# Fitting a Minibinder to the Loops of an M15 Peptidase

The surface this binder covers is a loop-rich patch on a bacterial M15 family peptidase, where an exposed tryptophan and phenylalanine sit among charged and polar neighbours. An 88-residue minibinder meets it with three strands, their adjoining loops and part of a helix. Every structure and outcome here is computed, with no affinity measurement behind it.

Target sequence: MSTYSELYPDFADKVEAIVAEMNRWCDKKWPGRKAKMSEGYRTTARQQELYAQGRTKPGSIVTQKNGTTNPSNHQSRLAADLVGVTPEGKLTWDCPEAFWAYLGHLARKYGLDWGGDWKSFPDRPHVEWRTSDRAMYTKAKAWKP

Starting binder: MSQEDLKFAADLAKIIKKKNGSAAVEEDPKTGEVLRVKIIVGDEKPQIFAPDQNLESFKESVKEIIEKKKIDPSEFSPEGREWLKKNS

Predicted complex (target, then binder):
């Protein structure tokens, strides 16, 4: 479970705004459903646990990032996954194409990179601070909530 | 997992796409080797299939996807059907 307080403040503000706009969209275009941040900041230990799943521990693979030599940007406090919420209040990755397209639009509106634009292996829930801004990633690494 | 296992995962991803599901296949553009496959089944988090995955975990995931999506063996390529025979 991740909260906005664990994200770098400027990034957290953008994610909150995106979620609010996604929910207004859902009210009109996907009634009974909502949008939510499913994960934001990941500790190294959490990333290592996720990496072990489907490899040395049971379950399916959910990440290719080992958390150490190949870290996830979620460890930087500058990445978040945004997904749908069913009427029963459960997270869902089975969202309409228009949901994902609007998320991509909003990511660009707020100056973020959207994982759905990745050509070789898209990750449509994923938004992150633009990776070209190396100074921000250095700053966020030093920041503590 | 072997390239044959990953090519089967890619075959399965193709079927999921035909059924209006979500899937992705990453291939090495030079060799054509399958690097990773991603499949979404229902409301759950995407499943990724990759070379370092535990083979028995892969087989369990395949079984679940086939059952949930009610995939008939005839929907697979000839190579996919052979894989199913070897691994069932």
């Amino acid at each position: 479970m991740s909260t906005y307080s664990e994200l770098y403040p400027d990034f957290a503000d953008k994610v909150e705004a995106i979620v609010a706009e996604m929910n207004r969209w859902c009210d009109k275009k996907w009634p009974g459903r909502k949008a939510k941040m499913s994960e934001g900041y990941r500790t190294t230990a959490r990333q290592q646990e996720l990496y072990a799943q489907g490899r040395t521990k049971p379950g399916s693979i959910v990440t290719q990032k080992n958390g150490t030599t190949n870290p996830s940007n979620h460890q930087s406090r500058l990445a978040a996954d945004l997904v749908g919420v069913t009427p029963e209040g459960k997270l869902t990755w089975d969202c309409p194409e228009a949901f994902w397209a609007y998320l991509g639009h909003l990511a660009r509106k707020y100056g973020l990179d959207w994982g759905g634009d990745w050509k070789s292996f898209p990750d449509r829930p994923h938004v992150e601070w633009r990776t070209s801004d190396r100074a921000m990633y250095t700053k966020a690494k030093a920041w503590k909530p | 997992m072997s390239q044959e296992d990953l090519k089967f995962a890619a075959d399965l991803a193709k079927i999921i796409k035909k059924k209006n599901g979500s899937a992705a296949v990453e291939e090495d553009p030079k060799t054509g080797e399958v690097l990773r496959v991603k499949i979404i089944v229902g409301d759950e988090k995407p499943q990724i299939f990759a070379p370092d995955q535990n083979l028995e975990s892969f087989k369990e995931s395949v079984k679940e996807i086939i059952e949930k999506k009610k995939i008939d063996p005839s929907e697979f390529s000839p190579e996919g059907r052979e894989w199913l025979k070897k691994n069932s």

Each variant is made from, and compared with, the parent sequence, meaning the best design up to that point. Replaced residues always belong to the binder, and the partners they touch belong to the target.

## The strands and nearby loops

Gln53, in a binder loop, rests against target Ile61. Is p.Gln53Ala bad news for binding?

Result: Yes, predicted binding suffers, so Gln53 stays. Alanine still touches Ile61, but its lone methyl group probably covers less of it.

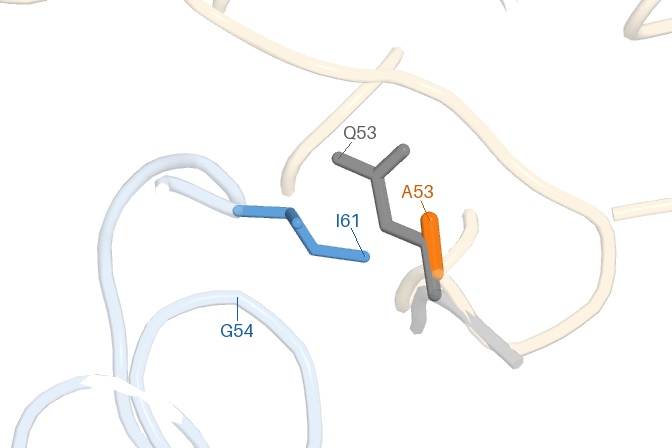
The p.Gln53Ala site near target Gly54 and Ile61, with the old side chain gray, the new one orange and target residues blue. Throughout, dashed lines are the polar contacts of just the one model drawn; the discussion ignores those that don't recur across predictions.

Ile40, on the second strand, lies against target Trp93. Does p.Ile40Val improve on the parent sequence?

Result: No, predicted binding is on a par, and the parent is kept. Valine retains Trp93 and also touches Asp94, suggesting that isoleucine's extra carbon is dispensable.

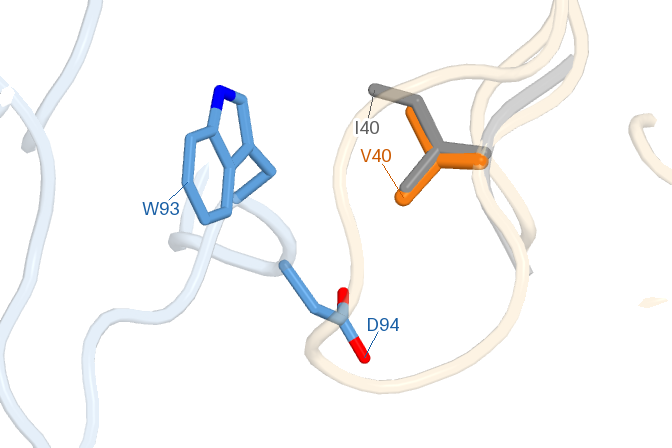
A close view of p.Ile40Val with target Trp93 and Asp94.

Ser22, on the first strand, only grazes target Arg124. Is p.Ser22Gln a gain or a loss?

Result: A predicted gain, and this becomes the parent sequence. Glutamine hydrogen-bonds to Trp100 and the backbone of Cys95. Its longer side chain apparently brings an amide to partners that serine cannot reach.

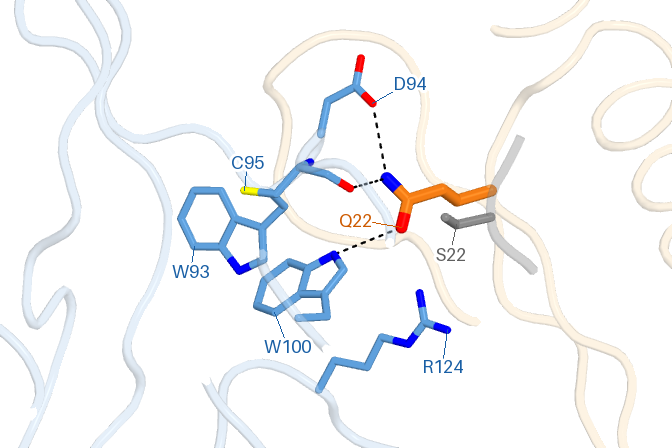
Replacement p.Ser22Gln among target Trp93, Asp94, Cys95, Trp100 and Arg124.

Loop residue Lys45 leans on target Trp93, close to the like-charged Arg42. True or false: p.Lys45Arg binds about as well as the parent?

Result: True in the prediction, so the parent stands. Arginine keeps Trp93 and forms a salt bridge with Glu39, but lies near both Arg42 and Arg46. Attraction and repulsion may cancel.

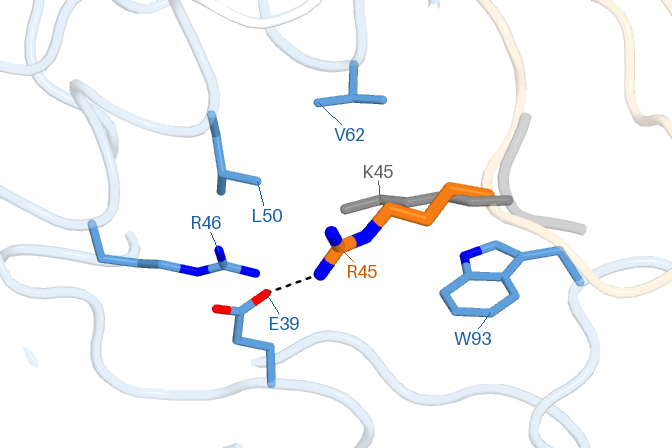
The p.Lys45Arg site with target Glu39, Arg46 and Trp93.

On the strands, Glu26 touches target Ser120 and Phe121, and Gln47 touches Ser60. In the loops, Lys45 meets Trp93 while Ala50 skims Ile61 and Gln64. Is binding preserved, improved or reduced by p.Glu26Ser, p.Lys45Arg, p.Gln47Asp and p.Ala50Leu together?

Result: Sharply reduced in the prediction, and the set is dropped. The variant cannot be placed reliably on the target, leaving no contacts to interpret. Since p.Lys45Arg is neutral alone, suspicion falls on the other replacements or the combination.

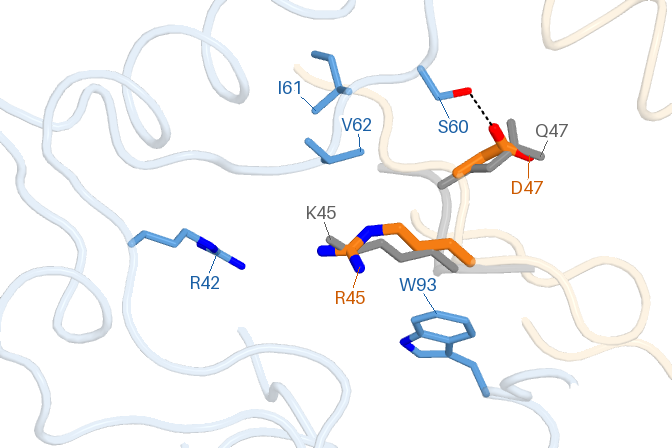
Replacements p.Lys45Arg and p.Gln47Asp with target Arg42, Ser60, Ile61 and Trp93.

Binder Gln22 hydrogen-bonds to target Trp100 and the Cys95 backbone. Could p.Gln22Glu boost binding?

Result: No, it is predicted to reduce binding, and glutamine stays. Glutamate trades both bonds for a salt bridge with Arg124. Although similar in size, it lacks the amide's hydrogen-bond donor, which this site seems to use.

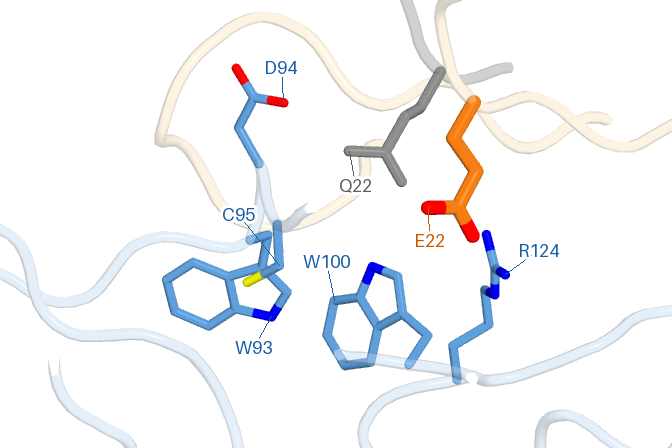
Replacement p.Gln22Glu beside target Cys95, Trp100 and Arg124.

## The second helix and the central contacts

Ile40 touches target Trp93, and loop residue Asp43 hydrogen-bonds to Thr92 near the like-charged Asp94. Gln47 meets Ser60, while Ser57, on the second helix, bonds to the Gly59 backbone. Do p.Ile40Tyr, p.Asp43Gln, p.Gln47Asn and p.Ser57Asn spell trouble?

Result: Yes, modelled binding suffers, and none is kept. Gln43 gains a backbone bond with Trp93, Asn47 bonds to Ser60, and Asn57 to the target's Lys57 backbone. However, Tyr40 finds no stable partner, binder Pro46 leaves Trp93, and Gln22 loses Trp100. Tyrosine may be too bulky, though it is not tested alone.

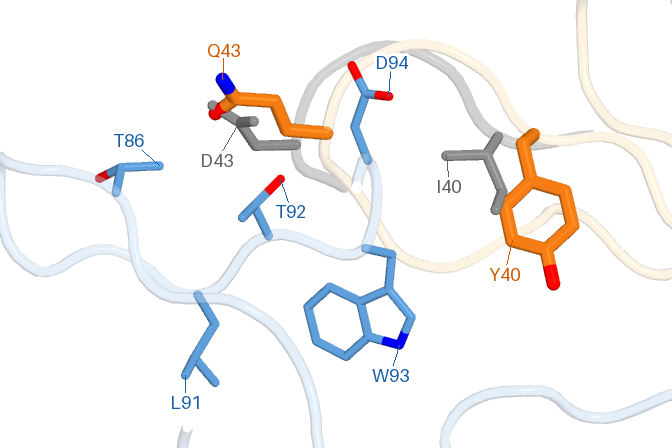
Replacements p.Asp43Gln and p.Ile40Tyr near target Thr92, Trp93 and Asp94.

Binder Ser57 hydrogen-bonds to the backbone of target Gly59. Does p.Ser57Val bind better than the parent sequence?

Result: No, computed binding is comparable, so the parent is unchanged. Valine gives up the bond and only brushes Gly59 and Ser60. New contacts from binder Ala24, Gln47 and Gln53 may compensate.

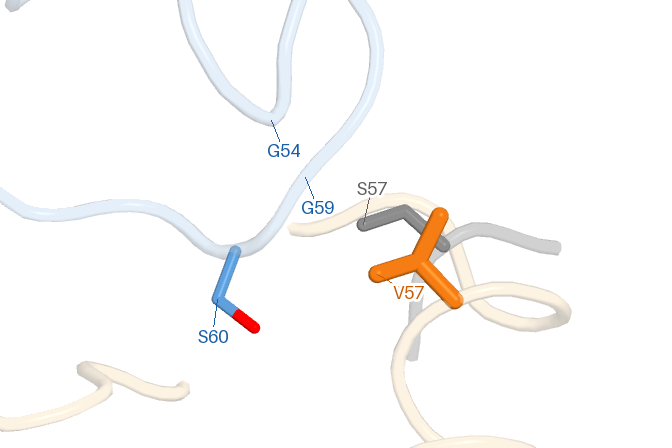
The p.Ser57Val site facing target Gly54, Gly59 and Ser60.

Ile40 and Lys45 both touch target Trp93. Loop residue Asn54 shares a backbone hydrogen bond with Gly54, and Ser57 bonds to Gly59. Is combining p.Ile40Val, p.Lys45Arg, p.Asn54Thr and p.Ser57Asn a gain or a loss?

Result: A predicted gain, and all four enter the parent sequence. Val40 touches Trp93 and Asp94, while Arg45 pairs with Glu39 and lies against Val62 and Trp93. Thr54 makes little contact, but Asn57 now bonds to the Gly54 backbone. The first two replacements are neutral individually, so the benefit may come from the other two or from their combined effect.

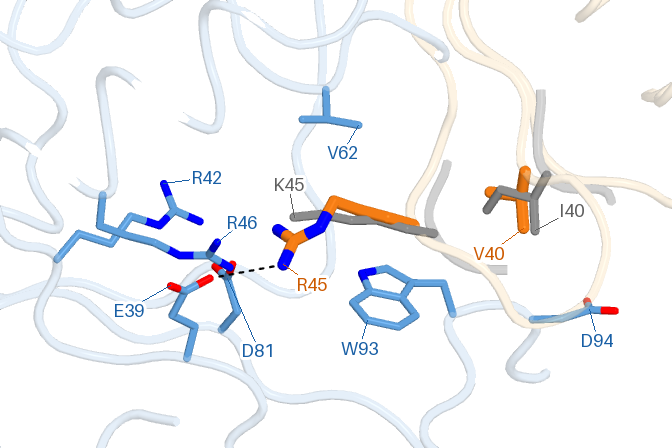
Replacements p.Lys45Arg and p.Ile40Val with target Glu39, Val62, Trp93 and Asp94.

Gln22 bonds to target Cys95, Trp100 and Arg124, and Arg45 pairs with Glu39. Ile48, on the third strand, touches Ile61, Val62 and Phe121, while Ala50 skims Ile61 and Gln64. True or false: p.Gln22Ala, p.Arg45Gln, p.Ile48Gln and p.Ala50Val together leave binding level?

Result: False; the variant is predicted to bind worse and is set aside. Val50 settles against Ile61 and Gln64, and Gln48 bonds to the Val62 backbone. But position 22's hydrogen bonds, the Glu39 salt bridge and position 48's contact with Phe121 all vanish. Any of these losses could contribute.

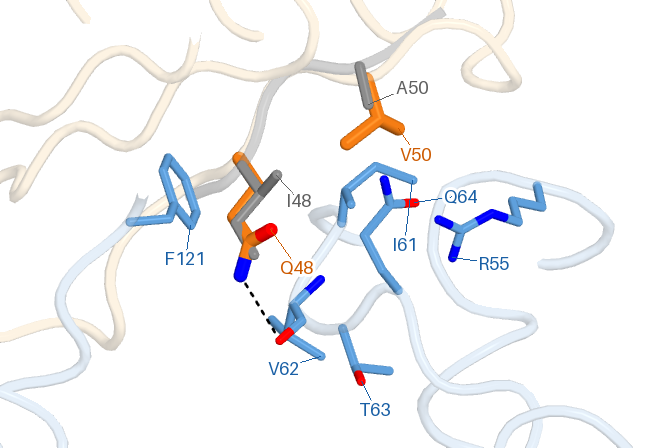
Replacements p.Ile48Gln and p.Ala50Val near target Ile61, Val62, Gln64 and Phe121.

Loop residue Asp52 lies against target Arg55 and forms a salt bridge with it. Does p.Asp52Ser preserve, improve or reduce binding?

Result: It reduces predicted binding, so aspartate remains. Serine still hydrogen-bonds to Arg55, but a neutral hydroxyl is probably a poor substitute for an opposite charge.

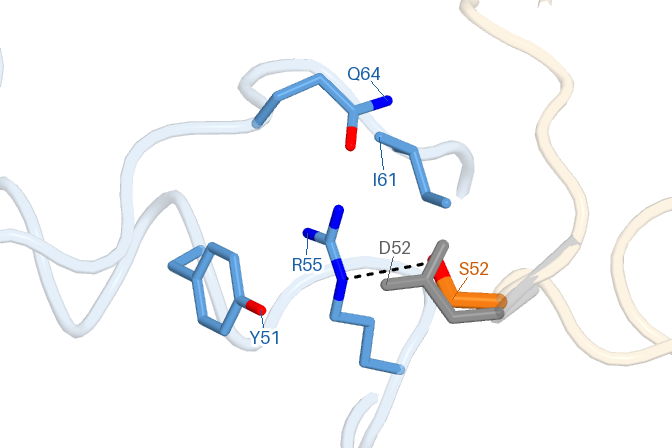
The p.Asp52Ser site with target Tyr51, Arg55, Ile61 and Gln64.

## Around the target's Phe121 and Trp93

Ala24, on the first strand, scarcely reaches target Phe121 and Pro122. Could p.Ala24Leu strengthen binding?

Result: Yes, the model favors it, and it joins the parent sequence. Leucine nestles against both rings, plausibly burying nonpolar surface that alanine leaves open. Elsewhere, binder Gly42 gains backbone bonds to Thr92 and Trp93, and Thr54 to Gly54, while a few contacts lapse, including Glu26's bond to Ser120.

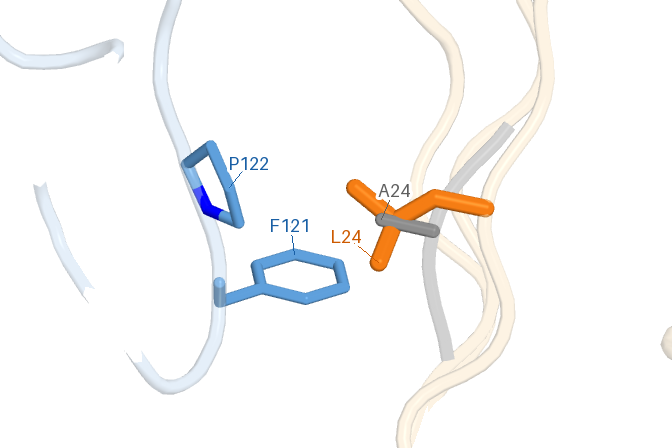
Replacement p.Ala24Leu next to target Phe121 and Pro122.

Binder Val40 sits against target Trp93. Is p.Val40Ala bad news?

Result: Yes, predicted binding falls steeply, and valine stays. Alanine makes no lasting contact, and binder Gln22 loses its bonds to Asp94, Cys95 and Trp100, although Asp43 picks up Thr92 and Trp93. Isoleucine and valine both serve here, so a branched side chain seems to seat the tryptophan and steady the surrounding contacts.

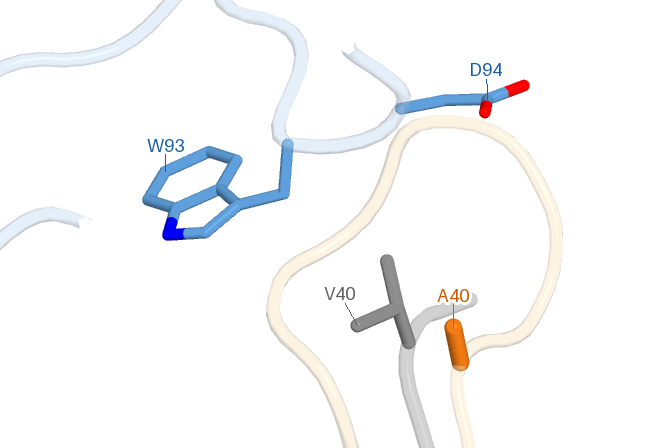
A close view of p.Val40Ala with target Trp93 and Asp94.

Gln47 touches target Ser60, and Gln53 touches Ile61. Ile48 shares a backbone bond with Ile61 and meets Val62 and Phe121, while Ser61, on the second helix, grazes Gly59 and Ser60. Do p.Gln47Asn, p.Ile48Leu, p.Gln53Arg and p.Ser61Arg improve on the parent?

Result: No, predicted binding declines drastically, and the set is discarded. No trustworthy bound arrangement emerges, so contacts cannot identify the cause. Two added arginines near a target loop carrying Arg55 and Lys57 might be unwelcome.

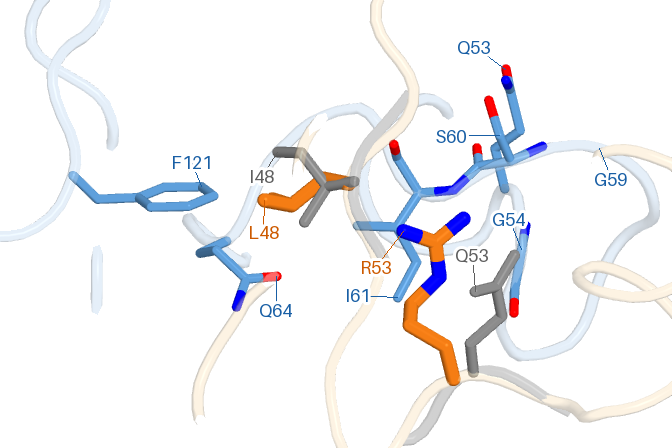
Replacements p.Ile48Leu and p.Gln53Arg, laid onto the parent's pose, with target Gly54, Ser60, Ile61 and Phe121.

Gln22 bonds to target Trp93, Asp94, Cys95 and Trp100, and loop residue Gly42 to Thr92 and Trp93. Asp52 pairs with Arg55, while Asn57 contacts Gly54, Lys57 and Pro58. Are p.Gln22Gly, p.Gly42Pro, p.Asp52Glu and p.Asn57Ser together a gain or a loss?

Result: A large predicted loss, so the parent stands. Glu52 keeps the salt bridge and adds Ile61 and Gln64, and Ser57 bonds to Gly59. Yet Gly22 has no consistent partner, and Pro42, which lacks a backbone NH, loses both of glycine's bonds. Stripping hydrogen bonds from around Trp93 is a plausible cause, though no replacement is isolated.

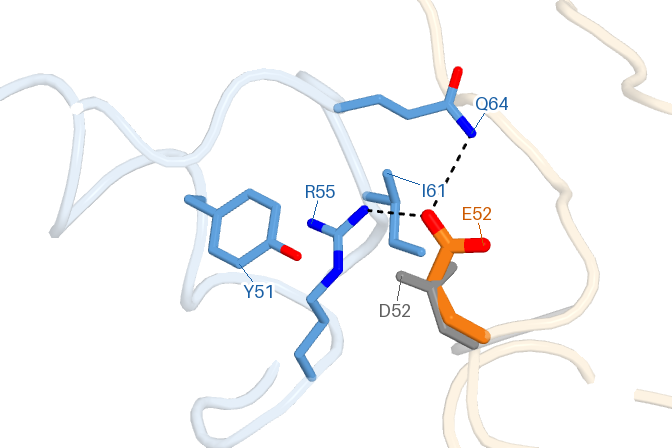
The p.Asp52Glu site with target Tyr51, Arg55, Ile61 and Gln64.

## The target's Ile61 and its aromatic neighbours

Binder Gln53 rests on target Ile61. True or false: p.Gln53Ile and the parent sequence bind about equally?

Result: False; the variant is expected to bind worse and is not kept. Isoleucine still touches Ile61, but binder Thr54 and Asn57 lose their bonds to the target backbone. With alanine also falling short, glutamine's long, flexible, polar side chain may suit this loop better than a purely nonpolar one.

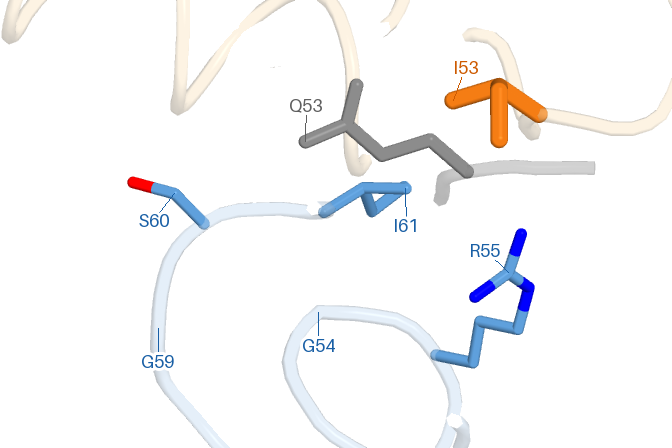
Replacement p.Gln53Ile beside target Gly54, Arg55 and Ile61.

Arg36, on the second strand, lies against target Phe121. Is binding preserved, improved or reduced by p.Arg36Glu?

Result: Greatly reduced in the model, so arginine stays. Glutamate still touches Phe121 and bonds to Gln64, but binder Lys38 loses Phe121, Val40 loses Trp93, and Gly42 loses Thr92. A positive charge generally suits an aromatic face better, and reversing it may shift the whole sheet.

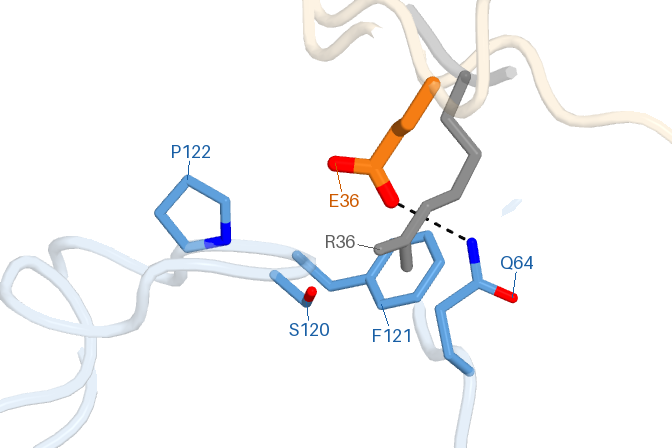
Replacement p.Arg36Glu with target Gln64, Ser120, Phe121 and Pro122.

Leu24 covers target Phe121 and Pro122, and Val37, on the second strand, brushes Phe121. Arg45 pairs with Glu39 and, like its loop neighbour Pro46, touches Trp93. Could p.Leu24Ala, p.Val37Ile, p.Arg45Ala and p.Pro46Arg boost binding?

Result: No, predicted binding drops heavily, and the set is rejected. With no dependable model of the complex, the cause is uncertain. The replacements undo the favorable leucine and alter two Trp93 partners, perhaps loosening both aromatic contacts at once.

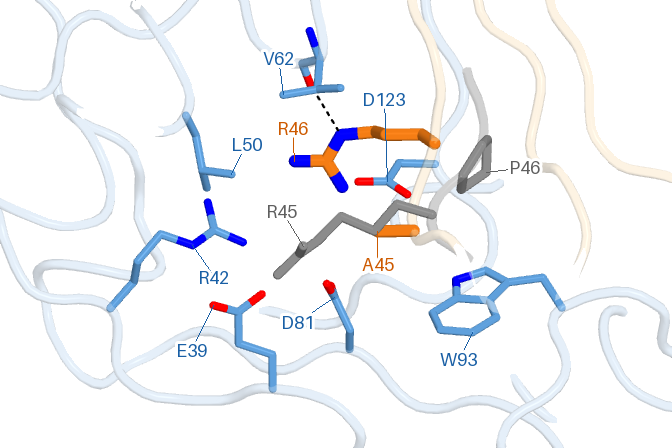
Replacements p.Arg45Ala and p.Pro46Arg near target Glu39, Arg42, Val62 and Trp93.

## What this surface asks of a binder

The best design carries p.Ser22Gln, p.Ala24Leu, p.Ile40Val, p.Lys45Arg, p.Asn54Thr and p.Ser57Asn. It is predicted to bind far better than the starting binder, with a confidently modelled interface.

Final binder: MSQEDLKFAADLAKIIKKKNGQALVEEDPKTGEVLRVKIVVGDERPQIFAPDQTLENFKESVKEIIEKKKIDPSEFSPEGREWLKKNS

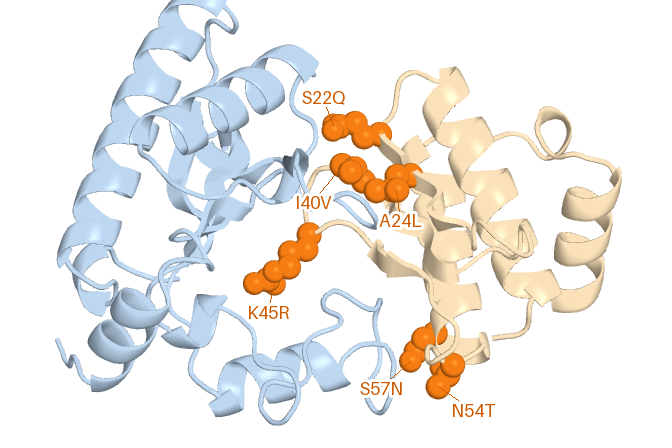
The whole final complex, with the target pale blue, the binder pale orange and side chains that differ from the start as orange spheres.

The predictions favor good cover for the target's exposed rings. At Phe121 and Pro122, that means leucine at binder position 24 and arginine at 36, supported by Glu26 and Lys38. At Trp93, it means valine or isoleucine at 40, accompanied by Pro46 and arginine or lysine at 45.

They also favor specific polar partners: a neutral glutamine at binder position 22 for the target's Cys95 and Trp100, an acid at 52 for Arg55, and glutamine at 53 beside Ile61. Binder Gly42, Ile48 and Thr54 supply backbone hydrogen bonds, though none is tested alone. Position 57 appears more tolerant.

The replacements to avoid, by these predictions, are above all alanine at binder position 40 and glutamate at 36, followed by glutamate at 22, serine at 52, and alanine or isoleucine at 53.